The target is a toxin, or possibly one domain of it: MGIRWTASAAKHGVDREDALNAILHQIYHVEQFDEPRVDPGTRPDLFIGPARDGLRILEVMAVITPPSDLLIFHVMEARQKILDIAERETEK

The starting antibody Fv, with its heavy chain (HC) and light chain (LC) each numbered sequentially, is: VH: QVQLVQSGAEVKKPGSSVKVSCKASGYTYPFARISWVRQAPGQGLEWIGGISLLFGIGNYNAKFQGRVTITVDKSTTTAYMELSSLRSEDTAVYFCARFPGISRRNTLDVWGQGTTVTVSS VL: DIQMTQSPSSLSASVGDRVTITCKASQSIYSFLAWYQQKPGKAPKFLIYAAKRLASGVPDRFSGSGSGTDFTLTISSLQPEDFATYFCQQRASSSLTFGQGTKLEIK

Computed backbone of the complex, before any changes:
């Protein structure tokens, strides 16, 4: 099992430990959220969860290779548009 | 259908330890977490800690830090909570409960039946 | 830790009454709040997630509302099986906290 990070995951200055915390304590997890961005034919998942301080909610996007390998390529404070999409997906 | 089945009641002396098991049966999503919550007689719910099933990484309520260890056996899908240096105020019903790790049910959606731990001399 | 304060601590009501229970958080938890029902001798039962979404199989007489710090659970027409203790619980952080509970008793 491995967790890997692209350069783009650091773009918004969020610590890796906060991104991991958001995944571990996820509020929302949307499978196959977006079109393939890293690996051909593999759609990324979206995780919505807290940073370690409990003051920020983060959006984290990763490609998951079964059983548990993660390639994290997007991390930032959650945008309202993304939160709305994630909540809408929980109703399905 | 997911069920959480806990080990049986325990009677313990002060200063000893107790280890409670929580076996998940049925489908469990790999990002699920098992949390431990206790309830002393006539009291409310108190979170003890939890563990990620996939990563085996736990976190704990600071009140219990140093006395509690939460572990998981992935091969049997069983979580364990061990509480040491028991005191009479640790007498409670101990529940395990699941965070499913799926956005549709992003709270403690399935609870075990509870394990009564009585600490007395 | 995020403190969760419920009001009232106990409430007496009759079948058919409209009942309101409140929960306040010590800081914004957005809408990341759940409600649970617990009957004596039983494990808690999950009722509401995301402040307002009913769990599967929960009757529509139950509803939740609120965001930020102030949240409400409402039972529109109380039934005999609704007499229980109700807990709110935040999930905005890694450390979970529950409200102290509201005991709903038959009048």
């Amino acid at each position: 099992m491995g967790i890997r990070w692209t350069a783009s995951a650091a773009k918004h200055g969020v610590d890796r430990e906060d991104a991991l915390n958001a995944i571990l304590h996820q509020i929302y997890h949307v499978e196959q959220f977006d079109e393939p961005r890293v690996d051909p034919g593999t759609r990324p998942d979206l995780f919505i969860g807290p940073a370690r301080d409990g003051l920020r909610i983060l959006e984290v996007m990763a490609v998951i290779t079964p059983p548990s390998d993660l390639l994290i390529f997007h991390v930032m404070e959650a945008r309202q548009k993304i939160l709305d999409i994630a909540e809408r997906e929980t109703e399905k | 259908q997911v069920q959480l089945v806990q080990s049986g009641a325990e009677v313990k002396k002060p200063g000893s330890s107790v280890k409670v098991s929580c076996k998940a049966s049925g489908y469990t999503y790999p990002f699920a977490r098992i949390s431990w919550v206790r309830q002393a007689p006539g009291q409310g719910l108190e979170w003890i800690g939890g563990i990620s099933l996939l990563f085996g990484i736990g976190n704990y309520n600071a009140k219990f830090q140093g006395r509690v260890t939460i572990t998981v056996d992935k091969s049997t899908t069983t979580a364990y909570m061990e509480l040491s240096s028991l005191r009479s105020e640790d007498t409670a019903v101990y529940f395990c409960a699941r965070f499913p790790g799926i956005s549709r049910r992003n709270t403690l959606d399935v609870w075990g039946q509870g394990t009564t731990v009585t600490v007395s001399s | 830790d995020i403190q969760m304060t419920q009001s009232p601590s106990s409430l007496s009501a009759s079948v058919g009454d409209r009942v309101t229970i409140t929960c306040k958080a010590s800081q914004s938890i957005y809408s990341f709040l759940a409600w649970y029902q617990q009957k004596p001798g039983k494990a808690p039962k999950f009722l509401i997630y995301a402040a307002k979404r009913l769990a599967s199989g929960v009757p529509d007489r139950f509803s939740g509302s609120g965001s930020g710090t102030d949240f409400t659970l409402t039972i529109s027409s109380l039934q005999p099986e609704d007499f229980a203790t109700y807990f709110c619980q935040q999930r905005a952080s890694s450390s979970l906290t529950f409200g102290q509970g509201t005991k709903l008793e038959i009048k």

All structures and binding effects here are computed predictions that only experiments could confirm.

Q: True or false: relative to the starting design, the first baseline, HC R33I with HC R104Q is predicted to favor binding.

A: False; the pair is predicted to disfavor binding strongly. In the baseline, HC R33 lies against target H25, and HC R104 hydrogen-bonds to the backbone of target K92. The variant has no reliable modelled position on the target, and neither edit can be blamed alone.

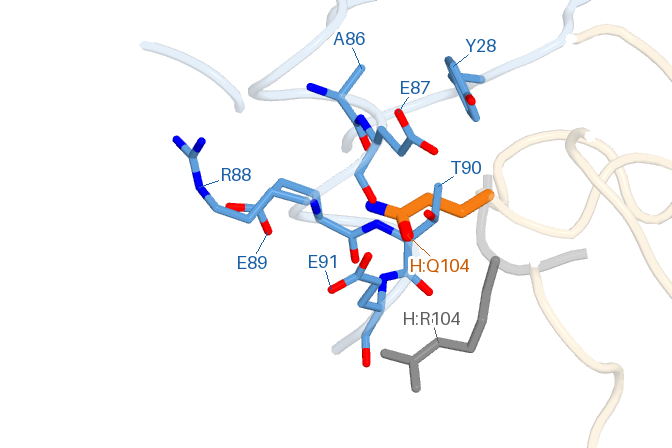
HC R104Q is overlaid on the earlier pose near target Y28 and A86 to E91, with the old side chain gray, the new one orange and target residues blue. The close-ups each come from a single predicted structure, whose polar contacts are dashed; a bond that most other predictions lack is treated as absent in the text.

Q: Does HC L54D improve predicted binding?

A: Yes, and the edit joins the baseline. Leucine rests against target S68, whereas aspartate only grazes target M1, and HC N106 loses contact with target Y28. A polar side chain may be comfortable beside these target loops, but the contacts do not explain the gain.

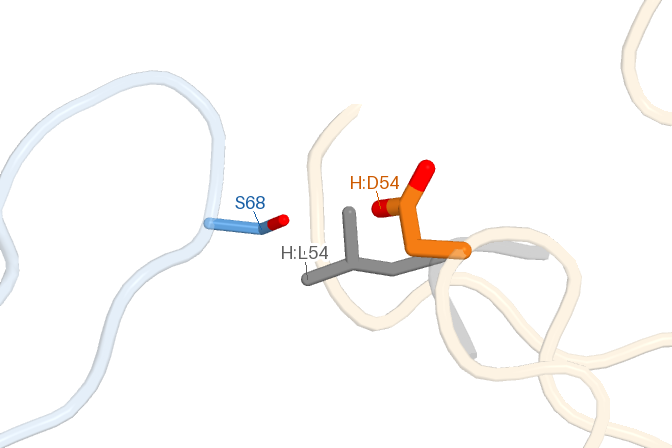
HC L54D is shown beside target S68.

Q: Would HC N106M disrupt binding?

A: Yes, predicted binding is severely disrupted. The baseline asparagine contacts target I27, while the methionine variant cannot be placed with confidence. Although methionine could match isoleucine chemically, its longer side chain may not fit here.

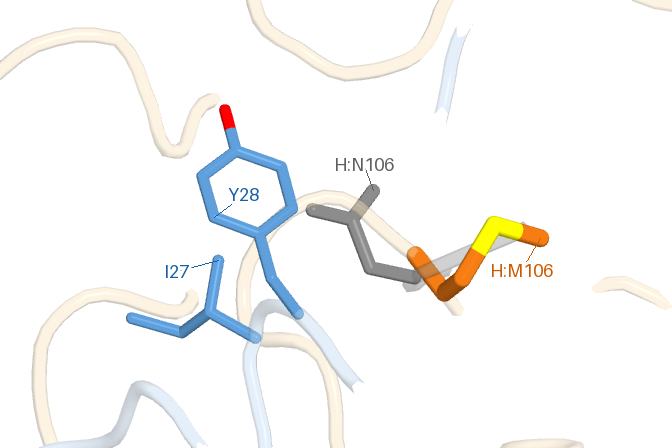
HC N106M is overlaid on the earlier pose near target I27 and Y28.

Q: Say LC F32H is introduced. Gain, loss, or no real change in binding?

A: A large predicted loss. Phenylalanine sits against target I27, Y28 and I57, a largely hydrophobic patch. The smaller, more polar histidine probably covers it poorly, though the variant yields no dependable structure of the complex.

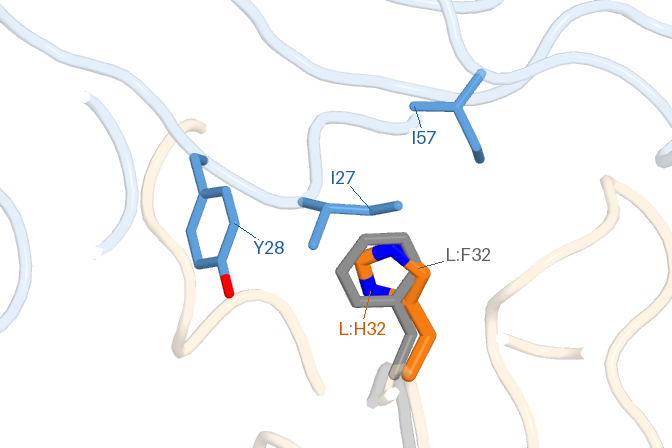
LC F32H is overlaid on the earlier pose beside target I27, Y28 and I57.

Q: Is the HC I57V variant likely to gain or lose affinity?

A: It is predicted to lose a great deal. HC I57 makes a hydrophobic contact with target L24. Valine is one carbon smaller and may fall short of it, but the variant's placement is too uncertain to tell.

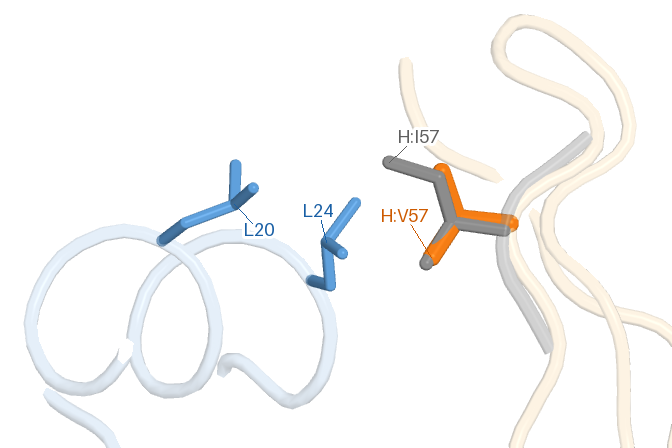
HC I57V is overlaid on the earlier pose near target L20 and L24.

Q: What do HC N59Q and LC S94L together do to the interaction?

A: They are predicted to loosen it greatly. Both original residues meet target H25, HC N59 only lightly. Larger side chains may crowd that histidine, but no trustworthy pose emerges and the two effects cannot be separated.

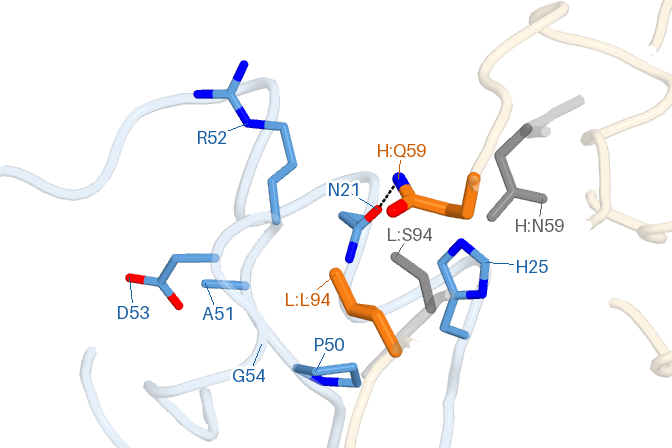
LC S94L and HC N59Q appear with target N21, H25 and P50 to G54.

Q: True or false: relative to the baseline, HC G58P with HC P100G would favor binding.

A: True, by prediction, and both edits are carried forward. Neither position consistently touches the target, before or after. Elsewhere, HC Y29 gains hydrogen bonds to target Q26 and H29, while LC R91 loses its bond to the target Q26 backbone. Proline restricts a backbone and glycine frees it, so the pair may reshape the binding loops.

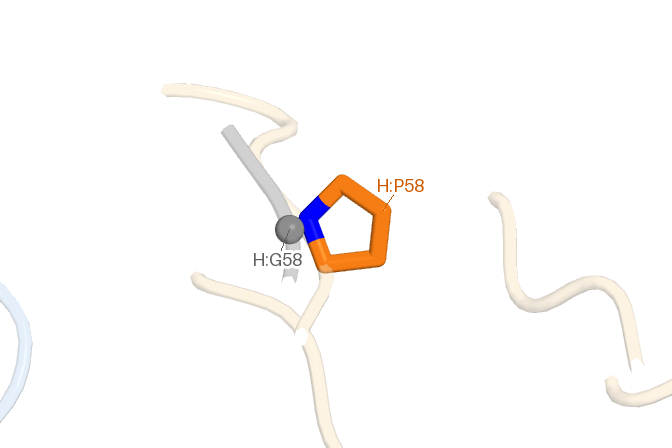
HC G58P is shown with no target residue close enough to draw.

Q: Does LC F32L improve binding?

A: No, it makes predicted binding much worse. The aromatic ring that meets target I27, Y28 and I57 is gone, and the variant's pose is unresolved. Since histidine also fares badly, this patch seems to need a side chain both broad and nonpolar.

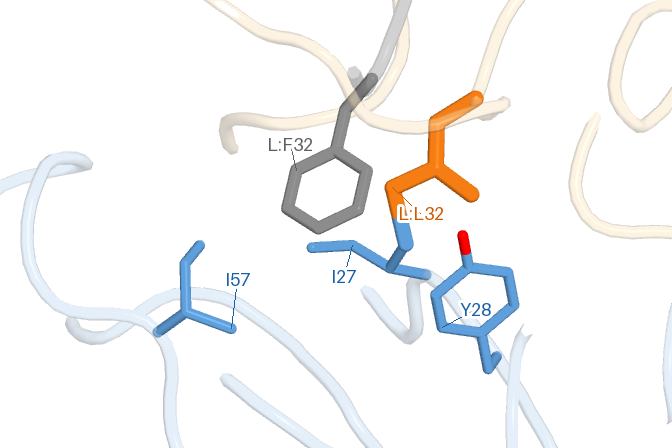
LC F32L is shown with target I27, Y28 and I57.

Q: Would HC G101L disrupt binding?

A: Yes, a major disruption is predicted. Glycine brushes target Q26 and I27, and the leucine variant finds no convincing fit. Leucine may be too bulky or too nonpolar for this spot.

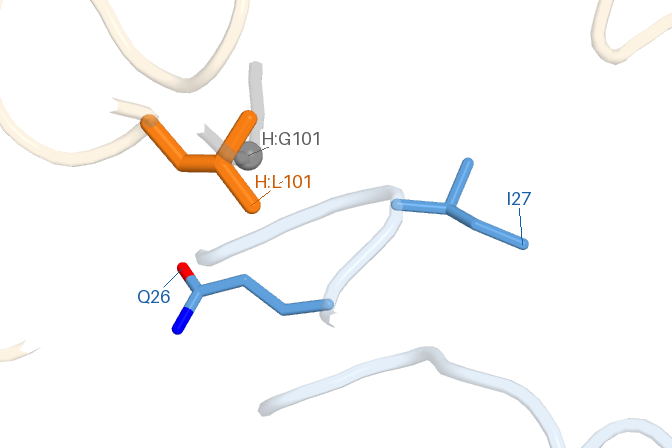
HC G101L appears beside target Q26 and I27.

Q: Say the binder carries LC A92F and LC S94K. Gain, loss, or no real change?

A: A steep loss of predicted binding. LC A92 skims target I27, P50, G54 and I57, while LC S94 hydrogen-bonds to target N21 and contacts target H25. Either larger residue could overfill its space, although the new contacts cannot be established.

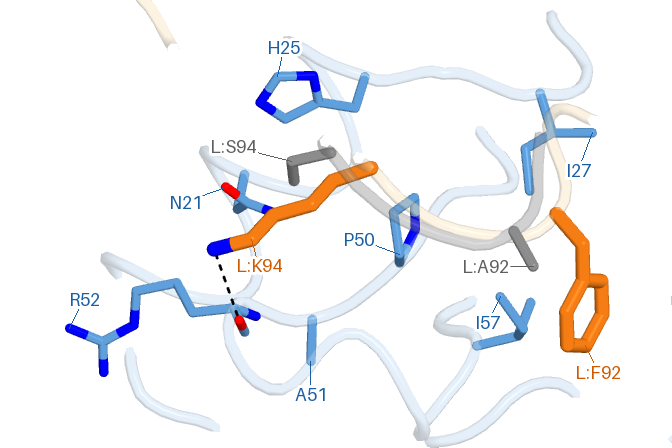
LC S94K and LC A92F are shown near target N21, H25, I27, P50 and I57.

Q: Is a variant with HC I57F and LC Y30Q likely to gain or lose affinity?

A: It is expected to lose affinity heavily. In the baseline, HC I57 meets target L24, and LC Y30 meets target I57. Added bulk at the first site or the missing ring at the second could be responsible; with no credible pose, the cause stays open.

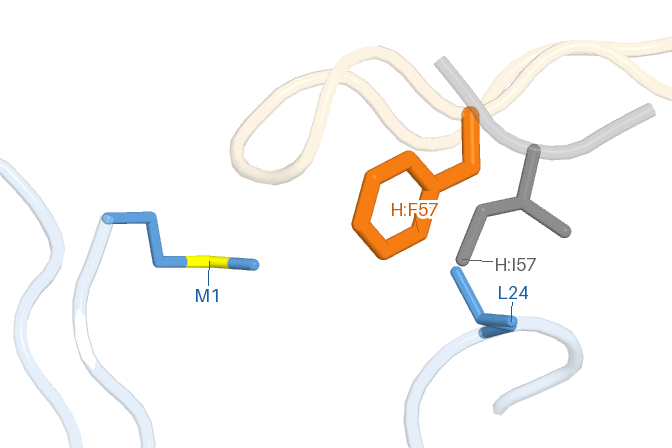
HC I57F is shown with target M1 and L24.

Q: What does HC G101T do to the interaction?

A: It tightens the predicted interaction and enters the baseline. Where glycine only brushes target Q26 and I27, threonine settles against Q26. HC I102 gains contact with target I27, although HC F31 loses target H29 and LC R53 loses its salt bridge to target E91. Compact, polar threonine may fill a space that cannot take leucine.

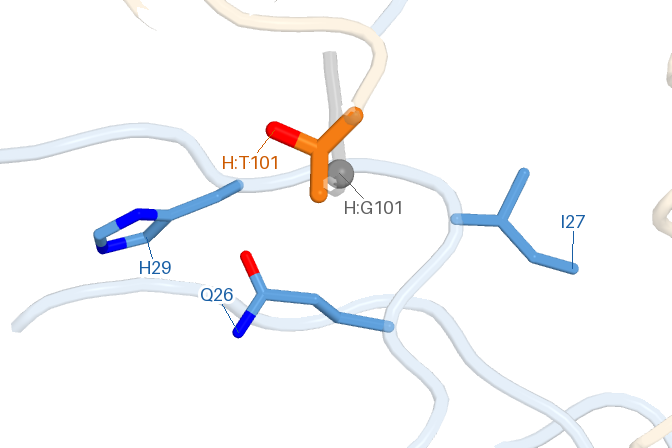
HC G101T appears with target Q26, I27 and H29.

Q: True or false: relative to the baseline, HC D54L would favor binding.

A: False; restoring leucine strongly disfavors predicted binding. Aspartate now just reaches target S68, whereas leucine contacts both M1 and S68. Among other shifts, LC R53 loses hydrogen bonds to the backbone of target E87 and T90, and HC I102 loses target I27. These distant losses may outweigh the closer local packing.

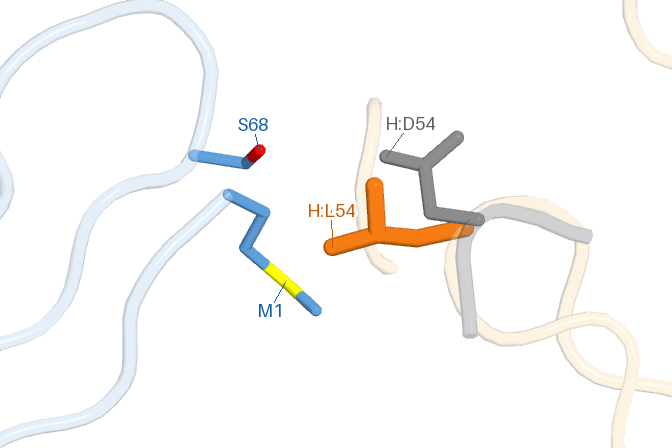
HC D54L is shown near target M1 and S68.

Q: Does HC R33T improve binding?

A: No, predicted binding becomes far worse. Arginine lies along target H25, and the threonine variant cannot be positioned reliably. A short, branched side chain may lack the necessary reach, which would also fit the paired trial containing HC R33I.

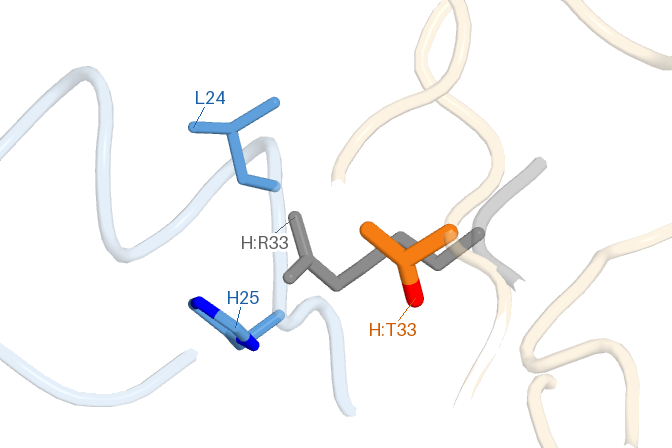
HC R33T appears beside target L24 and H25.

Q: Would HC F55Y with LC R53Y disrupt binding?

A: Yes, predicted binding drops sharply. HC F55 nestles among nonpolar target M1, I3 and L24. LC R53 forms a salt bridge with target E87 and hydrogen-bonds to E87 and T90. Burying a hydroxyl or removing the positive charge could each be costly, but the variant's geometry is uncertain and neither edit is tested alone.

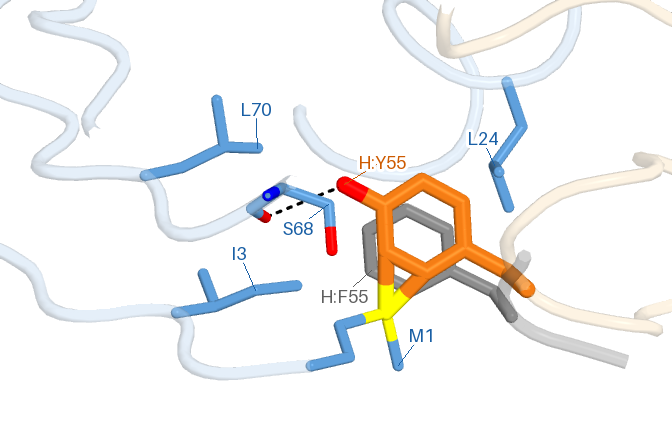
HC F55Y is shown with target M1, I3, L24, S68 and L70.

Q: Say HC S103T and HC L108N are made together. Gain, loss, or no real change?

A: A predicted gain, and both join the baseline. HC S103 rests on target H29, while threonine touches H29 and T90 only lightly. HC position 108 has no lasting target contact in either form. Elsewhere, HC T101 gains a hydrogen bond to target Q26 and contact with Y28, and HC D54 meets target M1. HC I102 loses its packing with target I27, and LC R53 its salt bridge to target E87. The benefit seems indirect and cannot be assigned to either edit.

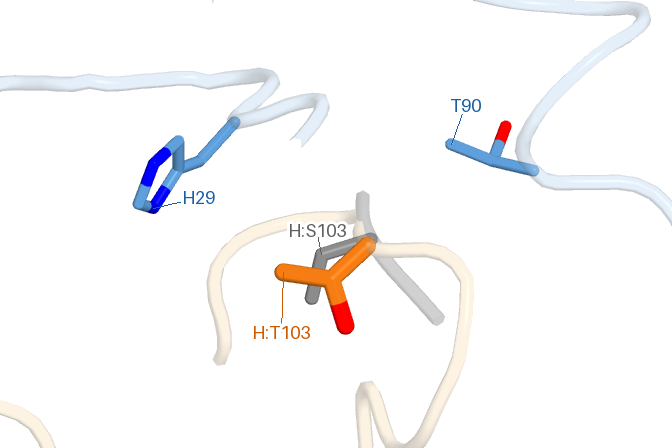
HC S103T appears with target H29 and T90.

Q: Is the HC D54I variant likely to gain or lose affinity?

A: Likely neither; predicted affinity holds, and the baseline keeps aspartate. Contact shifts from target M1 to S68, and the HC F31 backbone gains a hydrogen bond to target Q26. A negative charge therefore seems unnecessary here, though the local contacts do not explain why isoleucine is tolerated while leucine, on earlier baselines, fares worse.

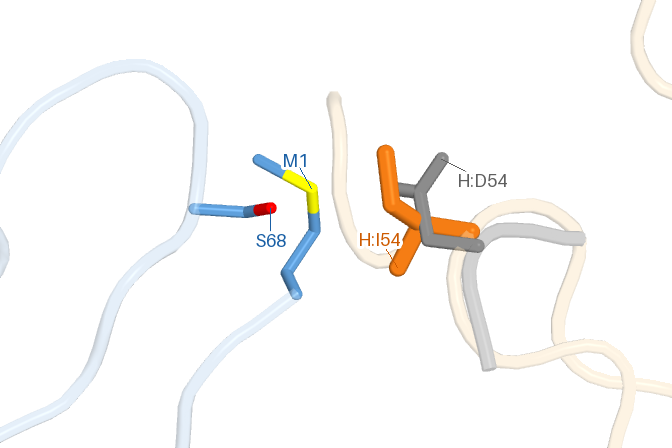
HC D54I is shown near target M1 and S68.

The best design overall carries HC L54D, G58P, P100G, G101T, S103T and L108N, with LC unchanged. Its interface is confidently modelled, and it is predicted to bind far better than the start: VH: QVQLVQSGAEVKKPGSSVKVSCKASGYTYPFARISWVRQAPGQGLEWIGGISLDFGIPNYNAKFQGRVTITVDKSTTTAYMELSSLRSEDTAVYFCARFGTITRRNTNDVWGQGTTVTVSS VL: DIQMTQSPSSLSASVGDRVTITCKASQSIYSFLAWYQQKPGKAPKFLIYAAKRLASGVPDRFSGSGSGTDFTLTISSLQPEDFATYFCQQRASSSLTFGQGTKLEIK

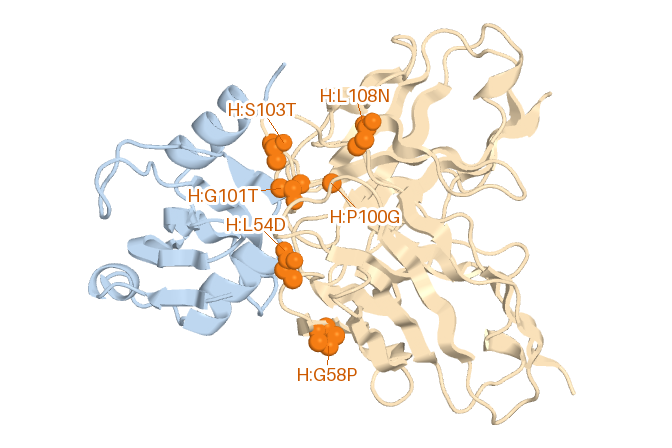
The whole final complex shows the target in pale blue and the binder in pale orange, with side chains that differ from the start as orange spheres.

The predictions favor a binder that covers the target's hydrophobic patches with closely fitted side chains. LC F32 covers target I27, Y28 and I57, with LC Y30 alongside. HC F55 and I57 meet at target L24, and HC F31 lies against target H29, F47, I64 and L70. Even the conservative edits LC F32L and HC I57V are best avoided.

Around these patches, the predictions favor polar residues of suitable length: long HC R33 at target H25, small LC S94 bonding to target N21, and compact HC T101 bonding to target Q26. The HC I102 backbone pairs with that of target I27 and H29. Basic residues face the target's glutamates, with HC R104 at E89, HC R105 at E31, and LC K52 and R53 near E87, though none of these is tested alone.

The predictions also favor aspartate or isoleucine at HC 54, and the pairs HC P58 with G100 and HC T103 with N108, which may act through loop shape. They disfavor leucine at HC 54 or 101, methionine at HC 106, threonine at HC 33 and, on the evidence of paired edits only, added bulk around LC 94.